Designing a nanobody against a bacterial cytidine deaminase

An arginine, with its long, positively charged side chain, sits in a loop at the site our nanobody faces on this bacterial cytidine deaminase. Nearby are a strand and a helix bearing both acidic and hydrophobic residues. Every structure and binding outcome here comes from computation, and none has been measured.

The target sequence is: MEDIISRIFSHAEAALQRSIAPYSGVRVGAALLSGDGRIFSGCNVENPSLMLSECAEKVAILKAISEGVDNIAAILIVSNRDDYCYPCGACRQIIFEFAKDADIYIVGRKGIKKYAIAELLPLAFRK

The starting nanobody is: QVQLVESGGGLVQAGGSLRLSCAASRSNFKLLTMGWYRQAPGKQRELVADITFSGRPYYADSVKGRFTIARDNAKNTAYLQMNSLKPEDTAVYYCNAKGLFVDSPDLWGQGTQVTVSS

Co-folded model of the target and the binder:
Amino acid sequence: MEDIISRIFSHAEAALQRSIAPYSGVRVGAALLSGDGRIFSGCNVENPSLMLSECAEKVAILKAISEGVDNIAAILIVSNRDDYCYPCGACRQIIFEFAKDADIYIVGRKGIKKYAIAELLPLAFRK
Amino acid sequence: QVQLVESGGGLVQAGGSLRLSCAASRSNFKLLTMGWYRQAPGKQRELVADITFSGRPYYADSVKGRFTIARDNAKNTAYLQMNSLKPEDTAVYYCNAKGLFVDSPDLWGQGTQVTVSS
């Protein structure tokens, strides 16, 4: 478990360094482990039209899907903040749709918090 | 499991310097927020400085500008450079690693004595 977290953390931290967040100042990196052992990462990329901004988790998940991943075992999220950077509502819906069985790790100064998507998005929209 | 071993404590005159080292015995060091706490006789243990996995330091007001925390992930070691030492800095200094998960207990070193004579 710790070895798996260490590997995906390194990818998420590297992705964080590439974040483009001039409007919020909140830089986020995410990395996921697929069921077949591949790692995909993403960072948030903000746009002057904020509706066009993309979150780190979504970038990582869509990359994995585009490469044929059908099962996501874990997602790790790290930010440039000391406080925990929870996924936004849209990203929680993306995780529910494409990674609903994944362990979700959120990194902060005081340690890692672990969640299932059902804890973050109860009574999720279906159909 | 991570074990923490402190070194570098001792007796020093006021105005002097010491460098504390904290070696971790396991390879997950890079994930952990590492820190130094101190406890003077009759007082509660207090945070002196810590440094996140990403290298962001925090310092207690009483040591800002005099102490510098650093980490070397290749050597699994955290350092506390203590300059311009004062008698008030006399304490047992403990290395601390935050638990990997928020619900996990912290890891603590055995402590190293720092004594600053006037």
């Amino acid at each position: 478990m710790e070895d798996i977290i260490s590997r995906i953390f390194s990818h998420a931290e590297a992705a964080l360094q590439r974040s483009i967040a001039p409007y919020s100042g909140v830089r986020v990196g995410a990395a996921l482990l697929s069921g077949d052992g591949r790692i995909f990462s993403g960072c948030n990329v903000e746009n002057p039209s904020l509706m066009l901004s993309e979150c780190a988790e979504k970038v990582a998940i869509l990359k994995a899907i585009s490469e044929g991943v059908d099962n996501i075992a874990a997602i790790l999220i790290v930010s440039n903040r000391d406080d925990y950077c929870y996924p936004c509502g849209a990203c929680r819906q993306i995780i529910f749709e494409f990674a609903k069985d994944a362990d979700i790790y959120i990194v902060g100064r005081k340690g890692i918090k672990k969640y299932a998507i059902a804890e973050l998005l109860p009574l999720a929209f279906r159909k | 499991q991570v074990q923490l071993v402190e070194s570098g404590g001792g007796l020093v005159q006021a105005g002097g310097s010491l460098r504390l080292s904290c070696a971790a015995s396991r390879s997950n060091f890079k994930l952990l927020t590492m820190g130094w706490y101190r406890q003077a006789p009759g007082k509660q243990r207090e945070l002196v400085a810590d440094i996140t996995f990403s290298g962001r330091p925090y310092y207690a007001d009483s040591v800002k500008g005099r102490f510098t925390i650093a980490r070397d992930n290749a050597k699994n070691t955290a350092y506390l450079q203590m300059n311009s030492l004062k008698p008030e800095d006399t304490a047992v200094y403990y290395c601390n690693a935050k638990g990997l998960f928020v619900d996990s207990p912290d890891l603590w070193g055995q402590g190293t004595q720092v004594t600053v004579s006037s």

Numbering runs sequentially along each chain and follows no antibody scheme. In the starting model, the binder's D50 forms a salt bridge with that arginine, the target's R109. The binder's L31 and F53 meet the target's helix at F9, while L100, F101 and V102 in CDR3 lie along the target's strand at I112. Each step alters the parent sequence, meaning the best design so far, and is compared with it.

1. What happens if we make G99P and L100M in CDR3? The calculation disfavors the pair. P99, like the glycine, only grazes the target's K110 and G111. M100 keeps the backbone hydrogen bond to the target's I112 but trades side-chain contact with it for I5, and the binder's F101 loses the target's M1. Proline may restrict a loop that needs glycine's freedom, though the two effects cannot be separated. The parent sequence stays.

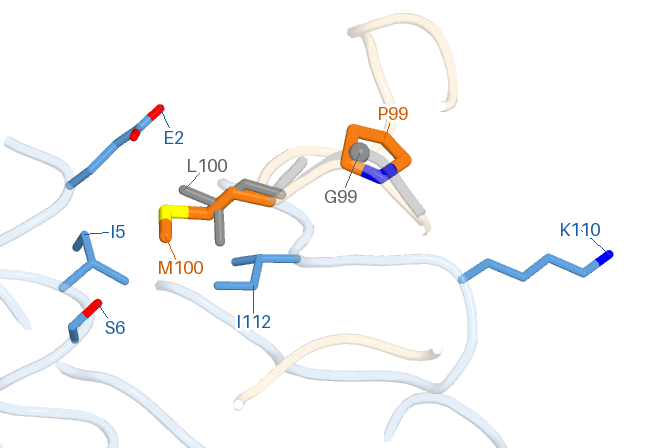
G99P and L100M beside the target's E2, I5, K110 and I112, with old side chains gray, new ones orange and target residues blue. Dashes in these pictures mark polar contacts in a single prediction; only those that persist from model to model count as bonds in the text.

2. And if G99P comes with L100F? This is also a predicted loss, and we keep the parent sequence. F100 retains the leucine's contacts with the target's E2 and I112 and adds I5, yet the binder's F101 again leaves the target's M1. Since that change recurs with a different residue at 100, suspicion falls on the shared proline, without proof.

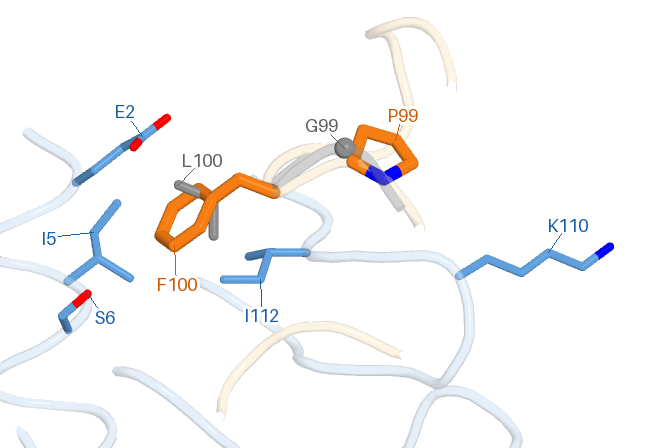
G99P and L100F near the target's E2, I5, K110 and I112.

3. How does CDR3 respond to G99E with F101W? The predicted loss is large, so neither is kept. The binder's F101 had rested among the target's M1, I5, Y105 and I112, and G99 had brushed K110. The variant cannot be placed reliably, leaving no new contacts to read. Tryptophan might overfill that hydrophobic patch, or glutamate might strain the loop.

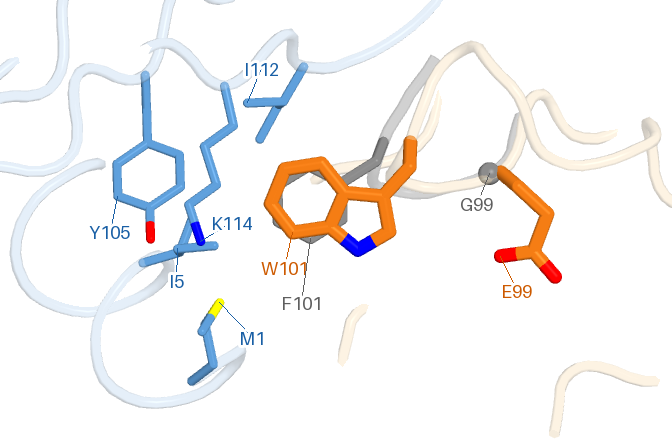
G99E and F101W, shown with the target's M1, I5, Y105 and I112.

4. What about L31Y in CDR1 together with L100M? Here we get a predicted gain. L31 lay against the target's S6 and F9, whereas Y31 covers E2, D3 and S6 and hydrogen bonds to D3. M100 meets the same helix at E2, I5 and S6 while keeping its backbone bond to the target's I112. CDR2 adjusts too, with the binder's F53 reaching the target's I112, though the binder's T33 loses its bond to the target's R109. A ring tipped with a hydroxyl plausibly suits this acidic stretch, but the credit belongs to the pair. This becomes the parent sequence.

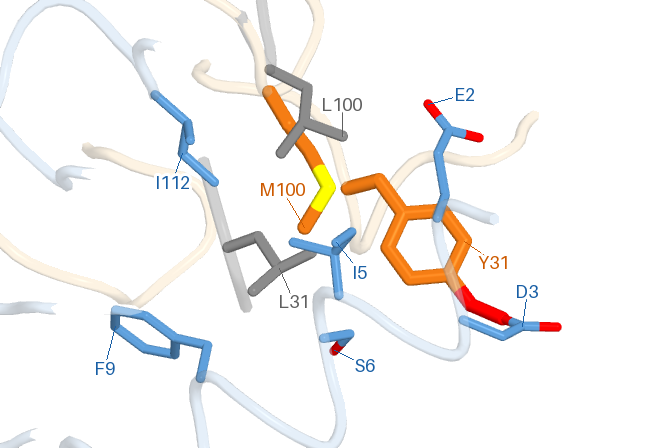
L31Y and L100M with the target's E2, D3, I5, S6, F9 and I112.

5. Suppose we make Y31G, along with D50M in CDR2? The calculation strongly disfavors this and finds no dependable arrangement for the complex. Glycine removes the ring that met the target's D3, and methionine removes the charge that paired with the target's R109. Either could account for the result, and both are dropped.

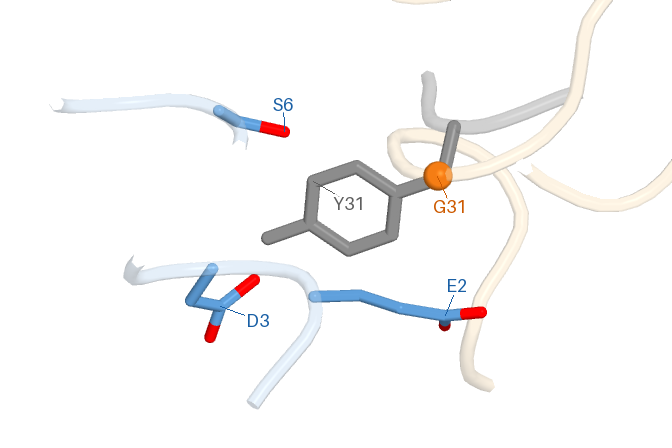
Y31G beside the target's E2, D3 and S6.

6. What follows from N28Y in CDR1 and F101I? A large predicted loss follows, leaving the parent sequence unchanged. N28 only skimmed the target's E2, and Y28 finds no lasting partner. I101 still meets the target's I112 but exchanges Y105 for M1. The binder also moves, taking its Y31 away from the target's E2 and D3. Perhaps a branched side chain cannot stand in for a flat ring beside Y105.

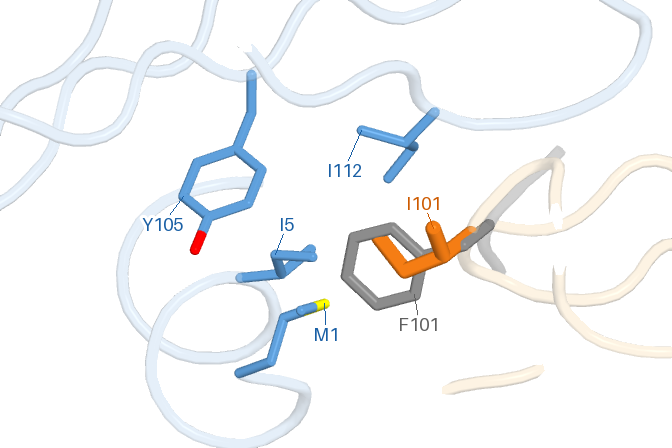
F101I with the target's M1, I5, Y105 and I112.

7. Where do R56K in CDR2 and F101L take us? They are predicted to be harmful, and we set them aside. R56 had a salt bridge to the target's E13 and a hydrogen bond to the backbone of S79. With the binder repositioned, K56 pairs with the target's D82 instead. L101, like the isoleucine, gives up the target's Y105 for M1, and the binder's Y31 again loses the target's D3. Keeping charge and hydrophobicity seems insufficient when the shapes change.

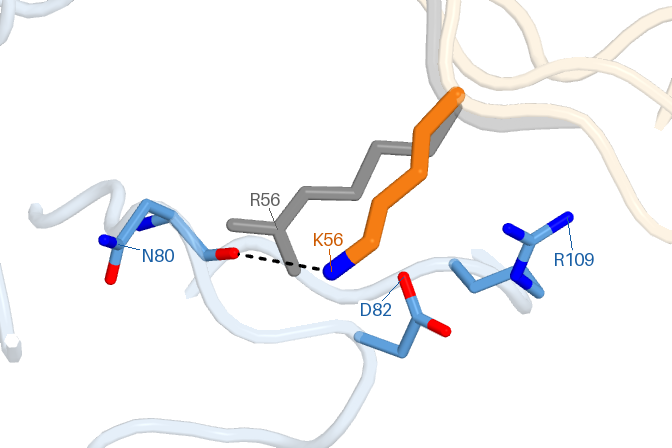
R56K near the target's N80, D82 and R109, with the old binder laid onto the new pose.

8. What do Y31R and V102T do? The calculation disfavors them, so the parent sequence stands. R31 makes a salt bridge with the target's D3 but no longer covers S6. T102 keeps valine's backbone bond to the target's I112, while its side chain loses K110 and I112. The new charge pair may not repay the lost packing.

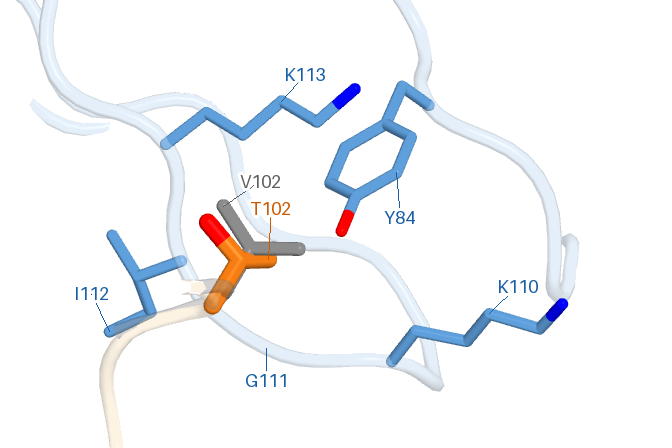
V102T with the target's K110, G111, I112 and K113.

9. Now consider N28R with V102P: what should we expect? The pair is predicted to be very harmful and is discarded. R28 holds nothing consistently, so the light touch on the target's E2 is gone. P102 lies against the target's Y105, I112 and K114, without valine's backbone bond to I112. The binder resettles, and its Y31 leaves the target's D3. Proline has no amide hydrogen to donate, which likely disrupts pairing with the strand.

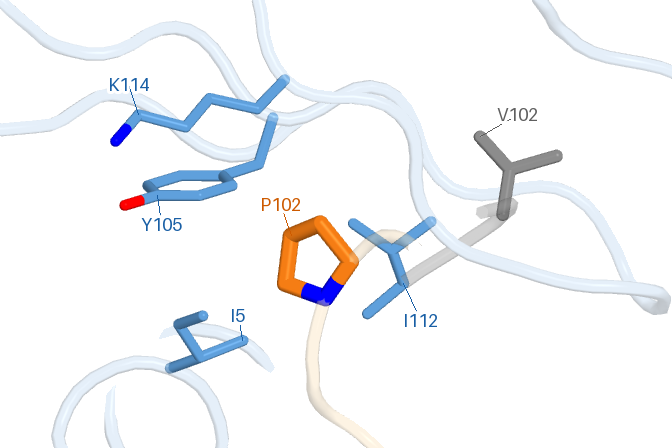
V102P near the target's Y105, I112 and K114, with the old binder laid onto the new pose.

10. How does CDR2 take F53L and Y58W? The outcome is a large predicted loss, and neither goes forward. F53 spanned the target's F9 and I112, but L53 reaches only F9. Y58 lay against the target's R109, which W58 hardly meets, and the binder's Y31 loses the target's E2 and D3. Leucine may be too small to bridge helix and strand, and tryptophan may sit awkwardly by the arginine.

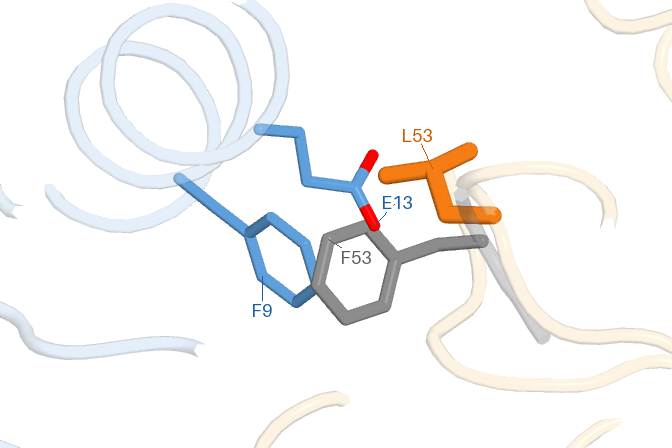
F53L near the target's F9 and E13, with the old binder laid onto the new pose.

11. What comes of T52Q in CDR2 with M100H? Together they are heavily disfavored by the calculation, and the parent sequence remains. T52 had only slight contact with the target's R109, while M100 fitted against the target's E2, I5 and S6. No trustworthy model of the new complex emerges. A polar, rigid histidine may fit poorly there, though the glutamine could also be responsible.

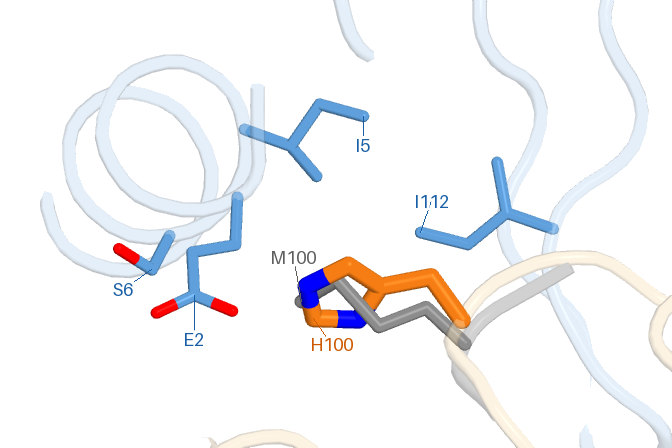
M100H with the target's E2, I5, S6 and I112.

12. What if Y31K is joined by K98Y in CDR3? We see a large predicted loss and keep neither. Y31 had bonded to the target's D3, and K98 had lightly touched the target's K110. The variant's position is too uncertain for contacts to explain the result. Lysine's charge might seem apt for the acidic helix, but it does not rescue this pair.

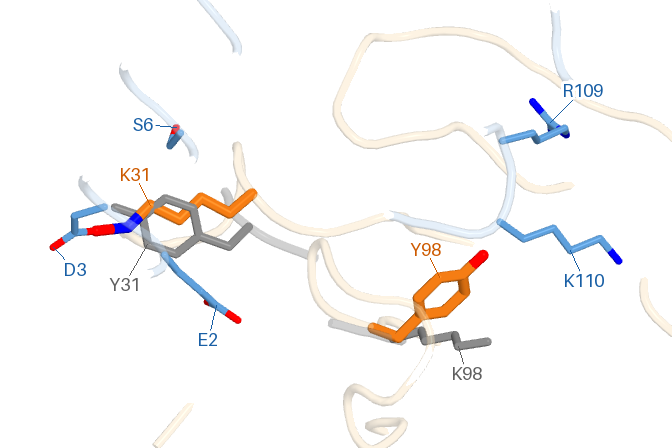
Y31K and K98Y, shown with the target's E2, D3, S6, R109 and K110.

13. How does Y31R fare alongside F101Y? The calculation disfavors it sharply, so again the parent sequence holds. R31 forms salt bridges with the target's E2 and D3 but lacks tyrosine's contact with S6, and the binder's M100 loses the target's E2. Y101 meets the target's Y105 and I112 just as phenylalanine did. The loss exceeds that of step 8, which hints that the added hydroxyl is unwelcome, though the contacts do not show why.

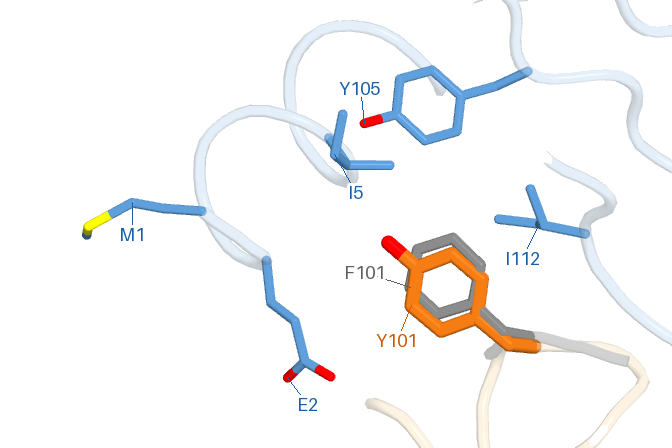
F101Y with the target's M1, E2, I5, Y105 and I112.

14. What is the effect of S54G in CDR2 and D106E in CDR3? They are predicted to be helpful and give us a new parent sequence. S54 rested against the target's F9, which G54 only brushes, and neither acid at 106 has a stable target partner. Elsewhere, the binder's K98 gains a hydrogen bond to the backbone of the target's K110, and its F101 regains the target's I5. The benefit may be indirect, through loops that settle better, since the substituted residues' own contacts do not explain it.

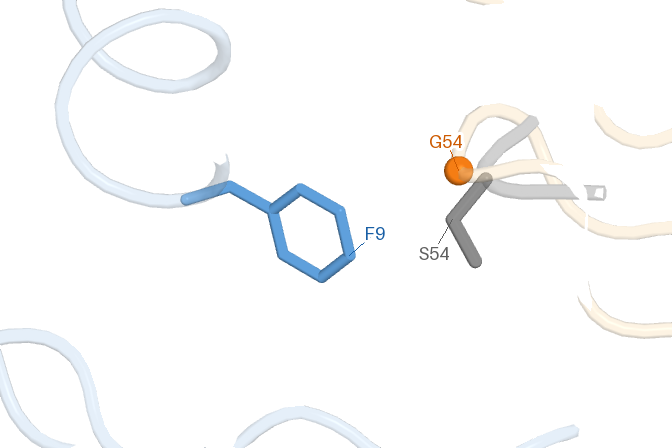
S54G beside the target's F9.

15. What happens with K98R and V102A? The calculation shows little difference, so we retain the parent sequence. R98 preserves lysine's bond to the backbone of the target's K110 and adds packing there. A102 loses side-chain contact with the target's K110 and I112 but keeps the backbone bond to I112. That bond may matter more than side-chain size, or a small gain and loss may cancel.

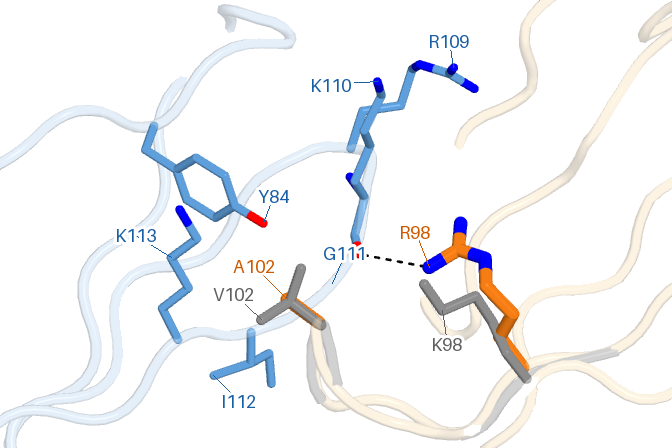
K98R and V102A with the target's K110, G111, I112 and K113.

The best design comes from step 14 and carries L31Y, S54G, L100M and D106E. The calculation favors it by a wide margin over the start, although its predicted interface is only moderately confident.

Its sequence is: QVQLVESGGGLVQAGGSLRLSCAASRSNFKYLTMGWYRQAPGKQRELVADITFGGRPYYADSVKGRFTIARDNAKNTAYLQMNSLKPEDTAVYYCNAKGMFVDSPELWGQGTQVTVSS

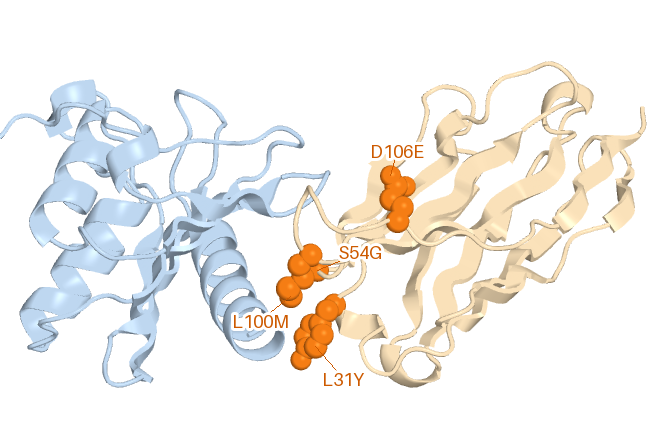
The final complex, with the target pale blue, the binder pale orange and side chains that differ from the start as orange spheres.

So what does this target want from a binder? Because substitutions came in pairs, each preference is an inference. On the target's helix, the predictions favor tyrosine at binder position 31, bonding to D3, and a flexible hydrophobic methionine at 100, against I5 and S6. They favor phenylalanine at binder positions 53 and 101, the former spanning the target's F9 and I112 and the latter lying on I5, Y105 and I112. Binder position 102 appears to need a backbone that can bond to the target's I112, with valine or alanine serving.

Around this core, the favored design offers aspartate at 50 and tyrosine at 58 to the target's R109, arginine at 56 to its E13, and a basic residue at 98 to the backbone of its K110. Glycine at 54 and glutamate at 106 are favored together. The predictions argue against proline at binder positions 99 and 102, against replacing either phenylalanine, and against trading the tyrosine at 31 for a positive charge, however inviting the acidic helix looks.